Shaping a nanobody against a Paenibacillus alvei transglycosylase

The starting design is a 125-residue nanobody modelled against a Paenibacillus alvei transglycosylase, possibly just one domain of it. All structures and binding outcomes here are computed predictions, with no assay behind them.

Target: MNCTCNQCKHEFDIDVQSRVLFDDVEEMYFTCPKCSEHYRVTVSNTDIRKKIKQIQKATADGNVNRMKKLKKQVNKMVEDLKEEVKNHG

Starting design: QVQLVESGGGSVQAGGSLRLSCAASGQTSSINVLGWFRQAPGKEREGVAALDLELGLTYYADSVKGRFTVSLDNAKNTVYLQMNSLKPEDTALYYCAAGRGLFLFLSSRELIDYWGQGTQVTVSA

Predicted starting complex, target first:
Amino acid sequence: MNCTCNQCKHEFDIDVQSRVLFDDVEEMYFTCPKCSEHYRVTVSNTDIRKKIKQIQKATADGNVNRMKKLKKQVNKMVEDLKEEVKNHG
Amino acid sequence: QVQLVESGGGSVQAGGSLRLSCAASGQTSSINVLGWFRQAPGKEREGVAALDLELGLTYYADSVKGRFTVSLDNAKNTVYLQMNSLKPEDTALYYCAAGRGLFLFLSSRELIDYWGQGTQVTVSA
């Protein structure tokens, strides 16, 4: 996927990177290669990453109801983690 | 609950233009990414373009970059796909999609919360 940077209007292909913020909390992000503007895609912890694997398995198995249930749980967990990251300061 | 209704599909000759529309209704406050996918016969559904409202970014597949433009009319809760310089390879069923989180367009379409029913685009040589 390609995007246009908000800051410098440079067009680039997105290269998602990961880094540890603290404990088991990781950030998925990308940067503009021209101006270094930082774009946070999401945050995750071990429990979230485990549930994402369960979503992938439920999808491969064709279990649509389980997939939808797990997606709702992951969305809630990510929103809660975003608040924890804000407060970790 | 969110409903997505696509319109604007049709047939054009190569080099032509079309504008697709996707009207969103219902509980749209839970959505921060809106976009377009397409599926050609015998192929997997692929991401075309998306608007991320949280980051304020637009995303495009390499195959449509420079030819397609995604935009949003907040007053009408409608996302548009302006398709210029159309090619026969753009022939597909185009789906509006909506959800939470940019990773829906970077990782897997099975994480997308809402889909439209699709609108056909056919580009003749």

Numbering runs sequentially along each chain, not by an antibody scheme. The binder's CDR2 loop lies against the target's N-terminal region, and framework Y60 pairs its backbone with target N2. CDR3 reaches from target strand residues F30 and V41 to helical I55, T59 and K71. Salt bridges join binder E54 to target K82 and binder R100 to target E79.

Each design is compared with the parent, the best so far, and its substitutions are kept only if it becomes the new parent. Substituted residues are always the binder's, and their contacts are the target's.

1. What does G101L do in CDR3, where glycine has no steady contact? Result: Predicted affinity is higher, and this becomes the parent. Leucine grazes target V74 and N75, and binder Y59 gains target M1. The added side chain probably covers some exposed helix surface, and may also stiffen the loop.

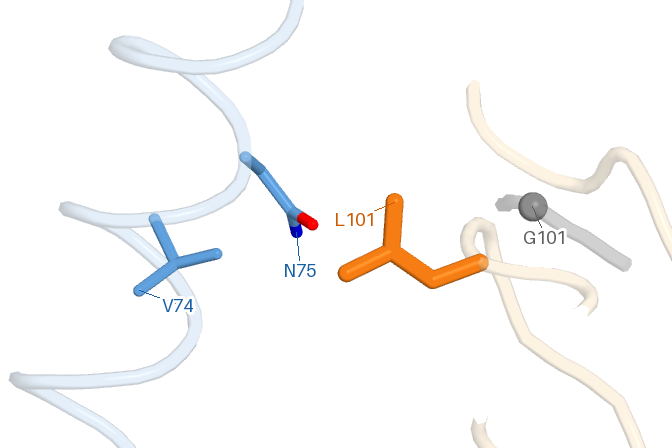
G101L beside target V74 and N75, with the old residue gray, the new orange and the target blue. Only one of the repeated predictions is pictured each time, with dashes for its possible hydrogen bonds; a bond that most other predictions lack is treated as absent in the text.

2. In CDR2, Y59 rests against target M1, C3 and I14. How does Y59I fare? Result: Predicted affinity is about the same. Isoleucine keeps M1 and I14 but loses C3, while contacts elsewhere both come and go. The aromatic ring appears dispensable.

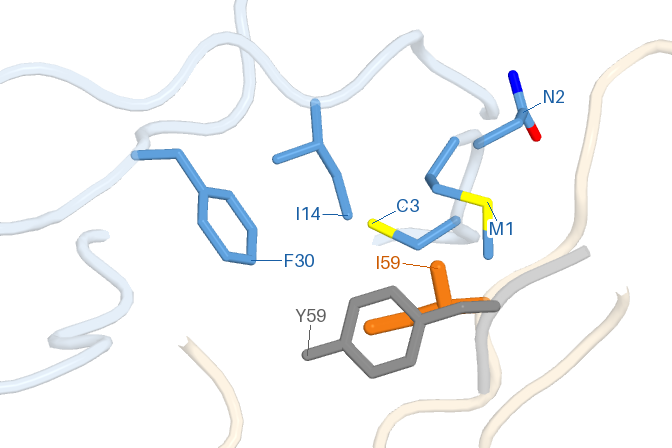
Y59I with target M1, C3 and I14.

3. What if Y59I joins R100H, L104G and E110I? Y59 touches target M1, C3 and I14, R100 meets N75 and pairs with E79, L104 has no steady partner, and E110 touches T59. Result: This is expected to be a much stronger binder and becomes the parent. H100 lies against N75 and hydrogen-bonds to E79, I110 meets Q56 and bonds to K71 through its backbone, and G104 stays free. Swapping charged side chains for neutral ones may ease burial against the helices, but no single substitution can be credited.

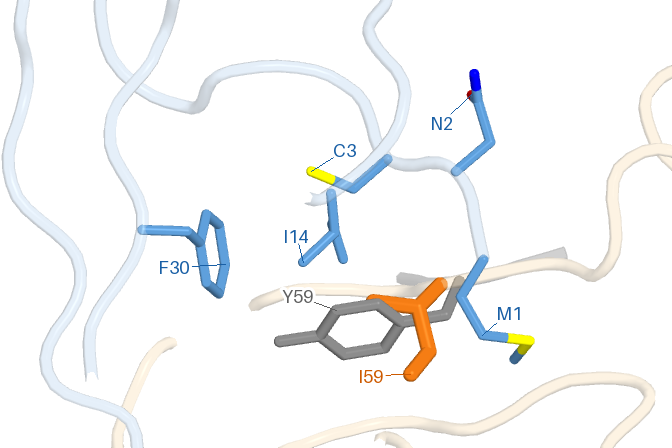
Y59I near target M1, I14 and F30.

4. How do L57F, T58L, L106G and L111V fare together? L57 touches target C3, F30 and Y39, and T58 brushes N2, C3 and T4. L106 sits among M1, I14, V16 and V41, and L111 meets I52. Result: Predicted affinity is far lower, and the binder cannot be placed reliably. Stripping L106 of its hydrophobic side chain is a plausible cause, though unproven.

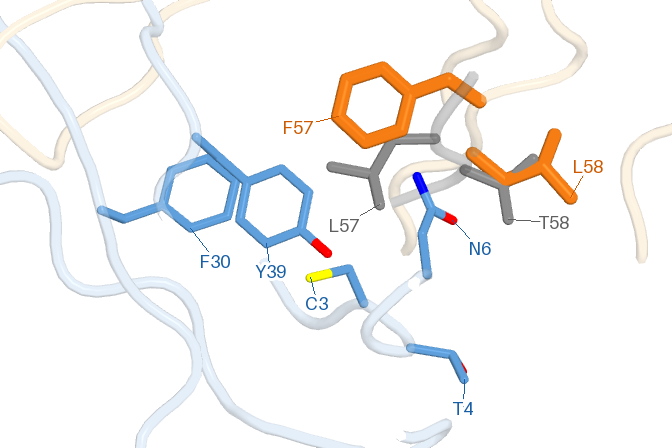
L57F and T58L laid onto the parent's pose, near target C3, F30 and Y39.

5. L55 hydrogen-bonds to target N6 through its backbone. What does L55E change? Result: Predicted affinity holds steady. The bond remains, though binder L57 loses target C3. A main-chain bond needs no particular side chain, which probably explains the tolerance.

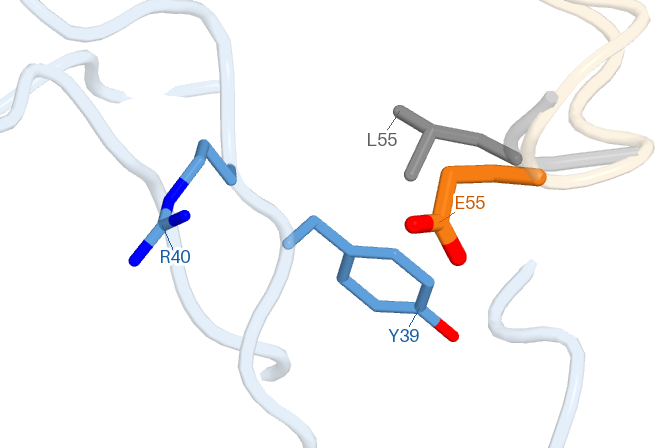
L55E beside target Y39 and R40.

6. What about D113E, which lengthens an acid that hydrogen-bonds to target N75? Result: The design is expected to bind about as well as the parent. Glutamate keeps the bond, and binder I110 gains target T59. Either carboxylate seems able to reach N75.

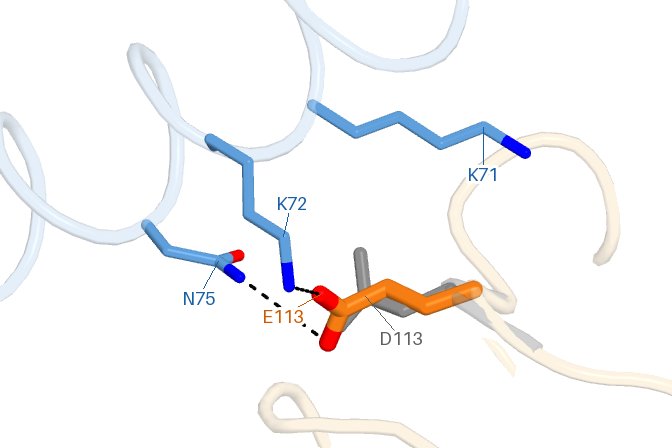
D113E with target K71, K72 and N75.

7. L101 now leans on target V78. What follows from L101F? Result: A weaker binder is expected. Phenylalanine touches both N75 and V78, but binder K65 loses target N2 and E11. The rigid ring may shift the binder, costing contacts far away. More local contact need not help.

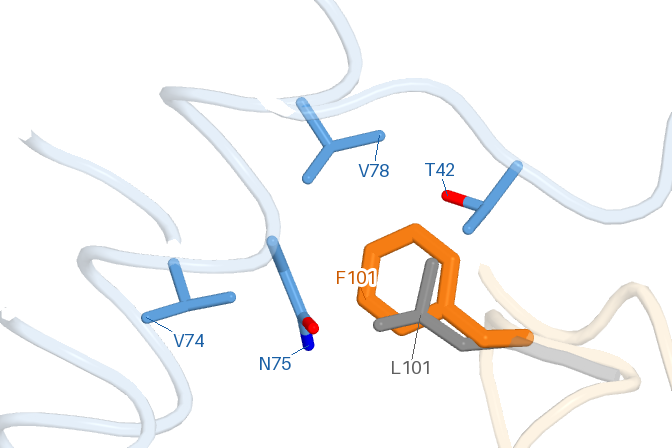
L101F near target V74, N75 and V78.

8. What comes of G99M, S108N and I112V? G99 and S108 lack steady contacts, and I112 bonds to target K71 through its backbone. Result: Predicted affinity rises, making this the parent. M99 has no steady contact, N108 skims I52 and Q56, and V112 keeps the bond. Binder I110 gains target T59, while L57 and K65 lose some contact. These small shifts do not clearly explain the gain.

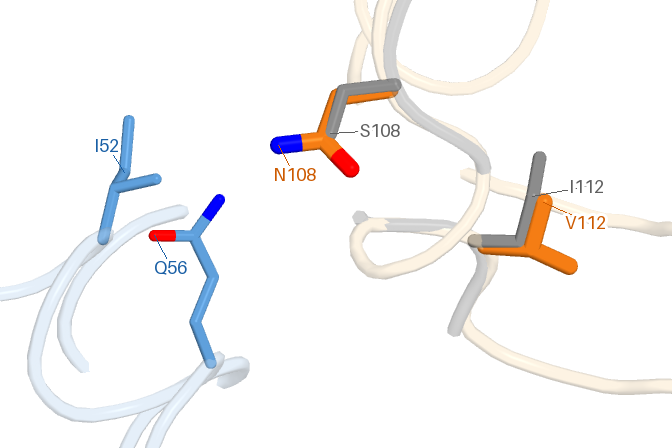
I112V and S108N with target I52 and Q56.

9. How does the interface take H100K, F105W and V112D? H100 touches target N75 and bonds to E79, F105 meets M1, and V112 makes a backbone bond to K71. Result: Predicted affinity falls sharply. W105 keeps M1, but K100 only grazes E79, D112 loses the backbone bond, and binder L106 leaves target M1 and I14. Charges that look complementary apparently fail to replace a close fit.

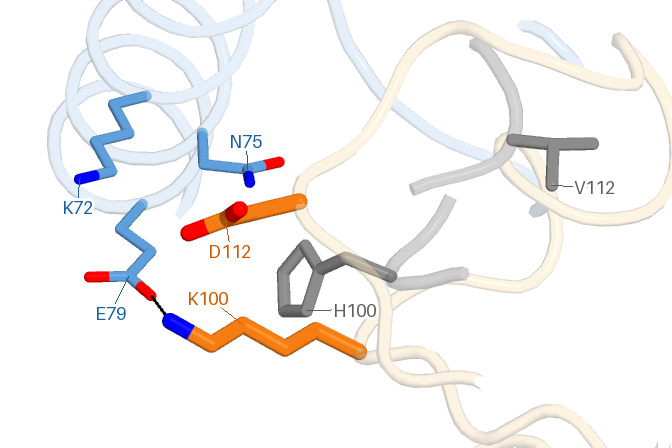
H100K and V112D with target K72, N75 and E79.

10. What happens with L57I, N108V, I110N and D113L? L57 touches target F30 and Y39, N108 skims I52 and Q56, I110 covers I55, Q56 and T59, and D113 bonds to N75. Result: This is expected to be a weaker binder. I57 adds N6, but N110 keeps only its backbone bond to K71, and L113 trades the N75 bond for contact with K71. A looser hold on the helices may be responsible.

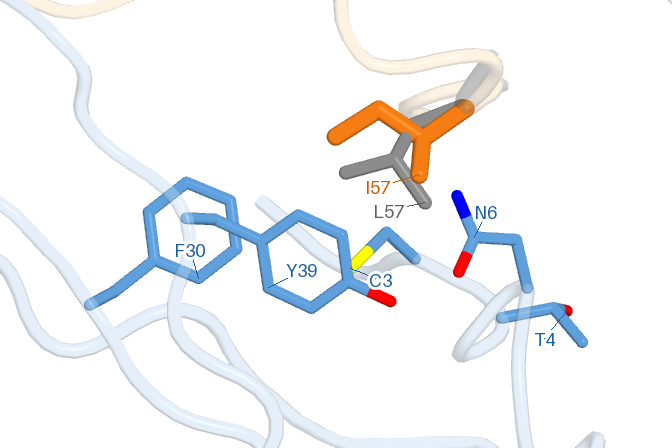
L57I near target N6, F30 and Y39.

11. What of T58D, I59T, L101Y and I110L? T58 brushes target N2, C3 and T4, I59 meets M1 and I14, L101 meets V78, and I110 covers I55, Q56 and T59. Result: Predicted affinity is much lower, with no trustworthy binding position. Tyrosine may repeat the trouble with phenylalanine in design 7, and threonine offers less hydrophobic surface, but the causes cannot be separated.

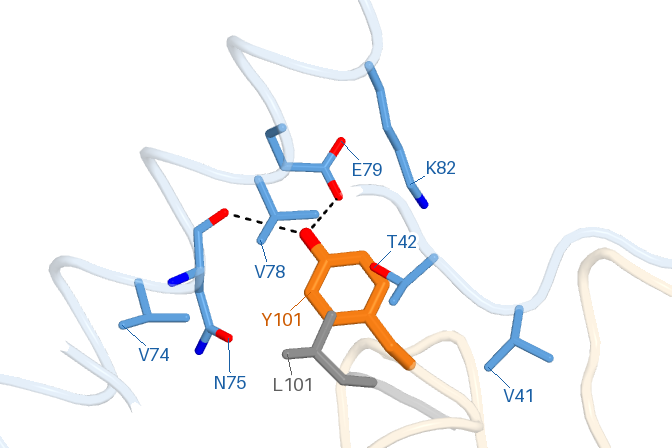
L101Y near target N75, V78 and E79.

12. How do L55I, L57V, L101R and L106M combine? L55 bonds to target N6 and touches Y39, L57 meets F30 and Y39, L101 meets V78, and L106 spans M1, I14 and V41. Result: A far weaker binder is expected. R101 keeps V78 and bonds to N75, but I55 loses N6, V57 loses F30 and M106 loses V41. Binder H100 also leaves target E79. One new hydrogen bond seemingly cannot offset such widespread loosening.

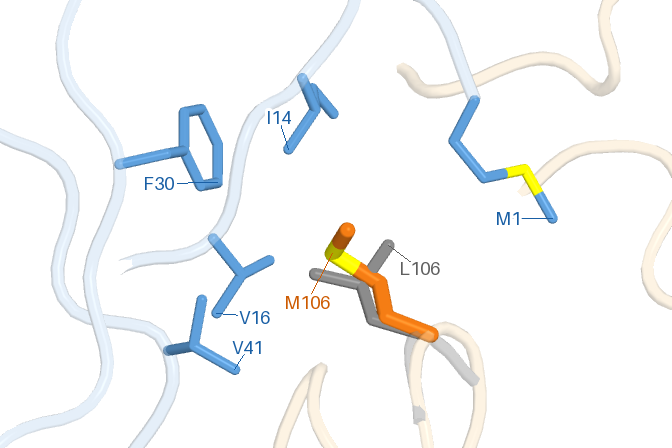
L106M among target M1, I14 and V41.

13. What do T58F, L102D and L106F bring? T58 brushes target N2, C3 and T4, while L102 and L106 share V41, with L106 also reaching M1 and I14. Result: Predicted affinity drops steeply. F58 remains peripheral, D102 hardly reaches V41, and F106 has no steady contact. Binder F103 loses target V41, and H100 loses E79. This hydrophobic patch probably suits neither the charge nor the ring, though neither is tested alone.

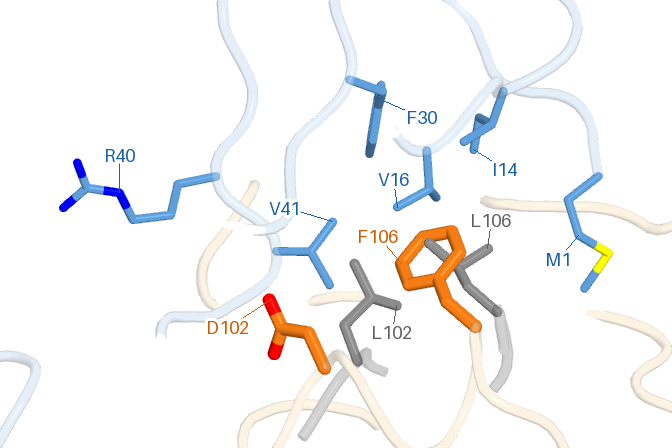
L106F and L102D near target M1, I14 and V41.

14. What about H100F, L102Y, F103L and N108Y? H100 holds target N75 and E79, L102 meets V41, F103 covers M28, V41 and T42, and N108 skims I52 and Q56. Result: This is expected to be a much weaker binder. Y102 keeps V41, but F100 loses E79, L103 makes only faint contact and Y108 none that lasts. Phenylalanine cannot donate histidine's hydrogen bond, and leucine likely covers too little of the strands.

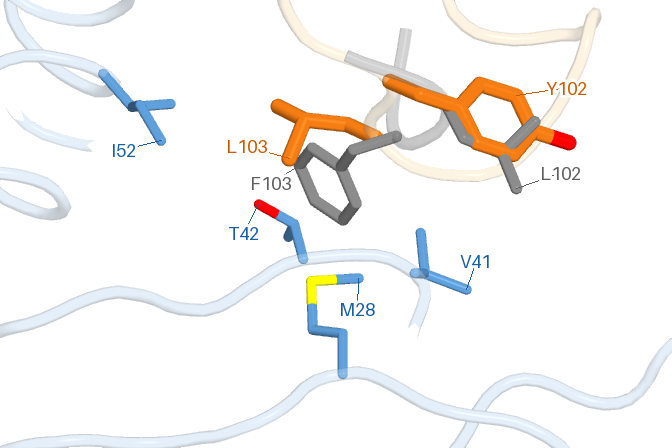
F103L and L102Y with target M28, V41 and T42.

15. How do G56S, T58M, H100Y and I110Q fare? G56 makes a backbone bond to target N6, T58 brushes N2, C3 and T4, H100 holds N75 and E79, and I110 covers I55, Q56 and T59. Result: Predicted affinity is essentially unchanged. S56 and M58 behave as before, Y100 lies along N75, V78 and E79 without the hydrogen bond, and Q110 keeps T59 and its backbone bond to K71. Tyrosine's broader contact may offset the losses.

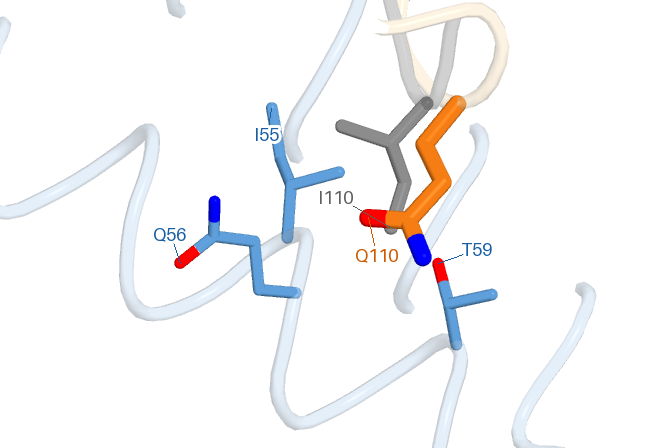
I110Q beside target I55, Q56 and T59.

16. L57 touches target F30 and Y39. What does L57V do alone? Result: Predicted affinity stays level. Valine keeps Y39 and gives up F30, so that contact seems minor, and this substitution alone is unlikely to explain design 12.

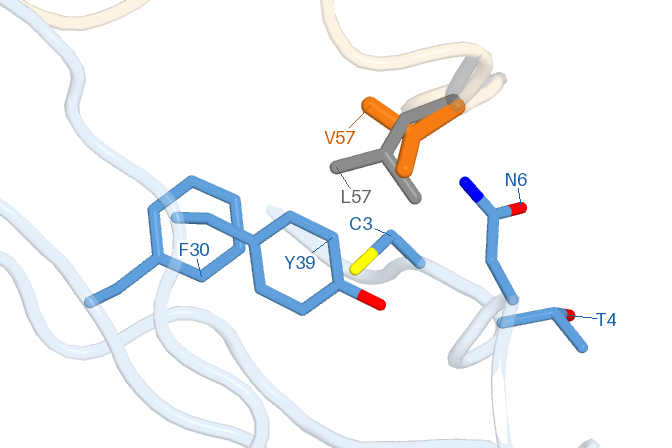
L57V near target F30 and Y39.

17. I110 covers target I55, Q56 and T59. What follows from I110Y? Result: The design is expected to be neither stronger nor weaker. Tyrosine keeps Q56, T59 and the backbone bond to K71 but loses I55. The site seems open enough for a ring.

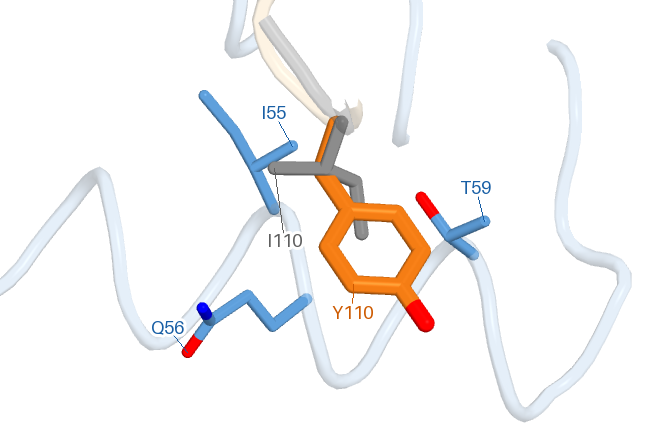
I110Y with target I55, Q56 and T59.

18. What if I59Y, H100R, L101G and V112I restore starting residues? I59 meets target M1 and I14, H100 holds N75 and E79, L101 meets V78, and V112 bonds to K71. Result: Predicted affinity is far lower. Y59 regains C3 and I112 keeps the backbone bond, but R100 misses E79 and G101 loses V78. Designs 1 and 2 suggest that position 101 matters more than 59.

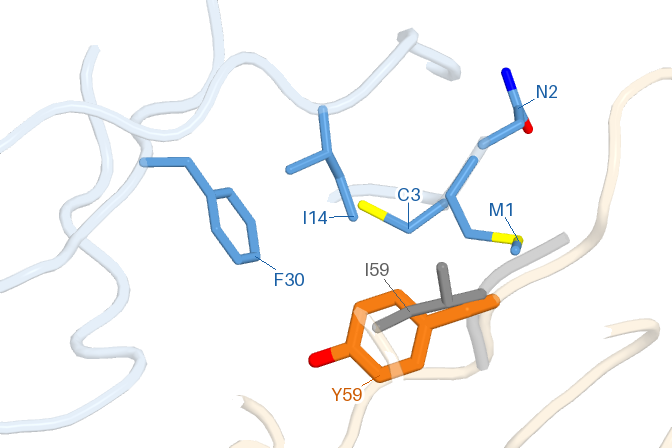
I59Y beside target M1, C3 and I14.

The best overall is design 8, with a confidently modelled interface and far higher predicted affinity than the start. It carries Y59I, G99M, R100H, G101L, L104G, S108N, E110I and I112V.

Final design: QVQLVESGGGSVQAGGSLRLSCAASGQTSSINVLGWFRQAPGKEREGVAALDLELGLTIYADSVKGRFTVSLDNAKNTVYLQMNSLKPEDTALYYCAAMHLLFGFLSNRILVDYWGQGTQVTVSA

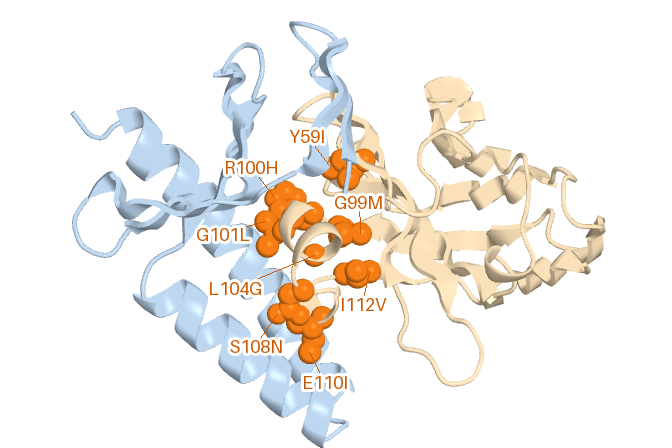
The final complex, target pale blue and binder pale orange, with side chains that differ from the start as orange spheres.

The predictions favor hydrophobic binder side chains over target M1, I14, M28 and V41: leucine at 102 and 106, phenylalanine at 103, and isoleucine or tyrosine at 59. Along the target's helices, they favor leucine at 101 against V78, histidine or perhaps tyrosine at 100 against N75 and E79, and an acid at 113 for N75. Backbone bonds from binder 55 and 56 to target N6, 60 to N2, and 110 and 112 to K71 complete the hold, together with the salt bridge from binder E54 to target K82. Positions 55, 57 and 110 allow some variety.

The predictions argue most directly against glycine or phenylalanine at 101. They also discourage replacing L106, putting an acid at 102 or 112, and offering target E79 a lysine or arginine at 100, though those warnings rest on designs with several substitutions.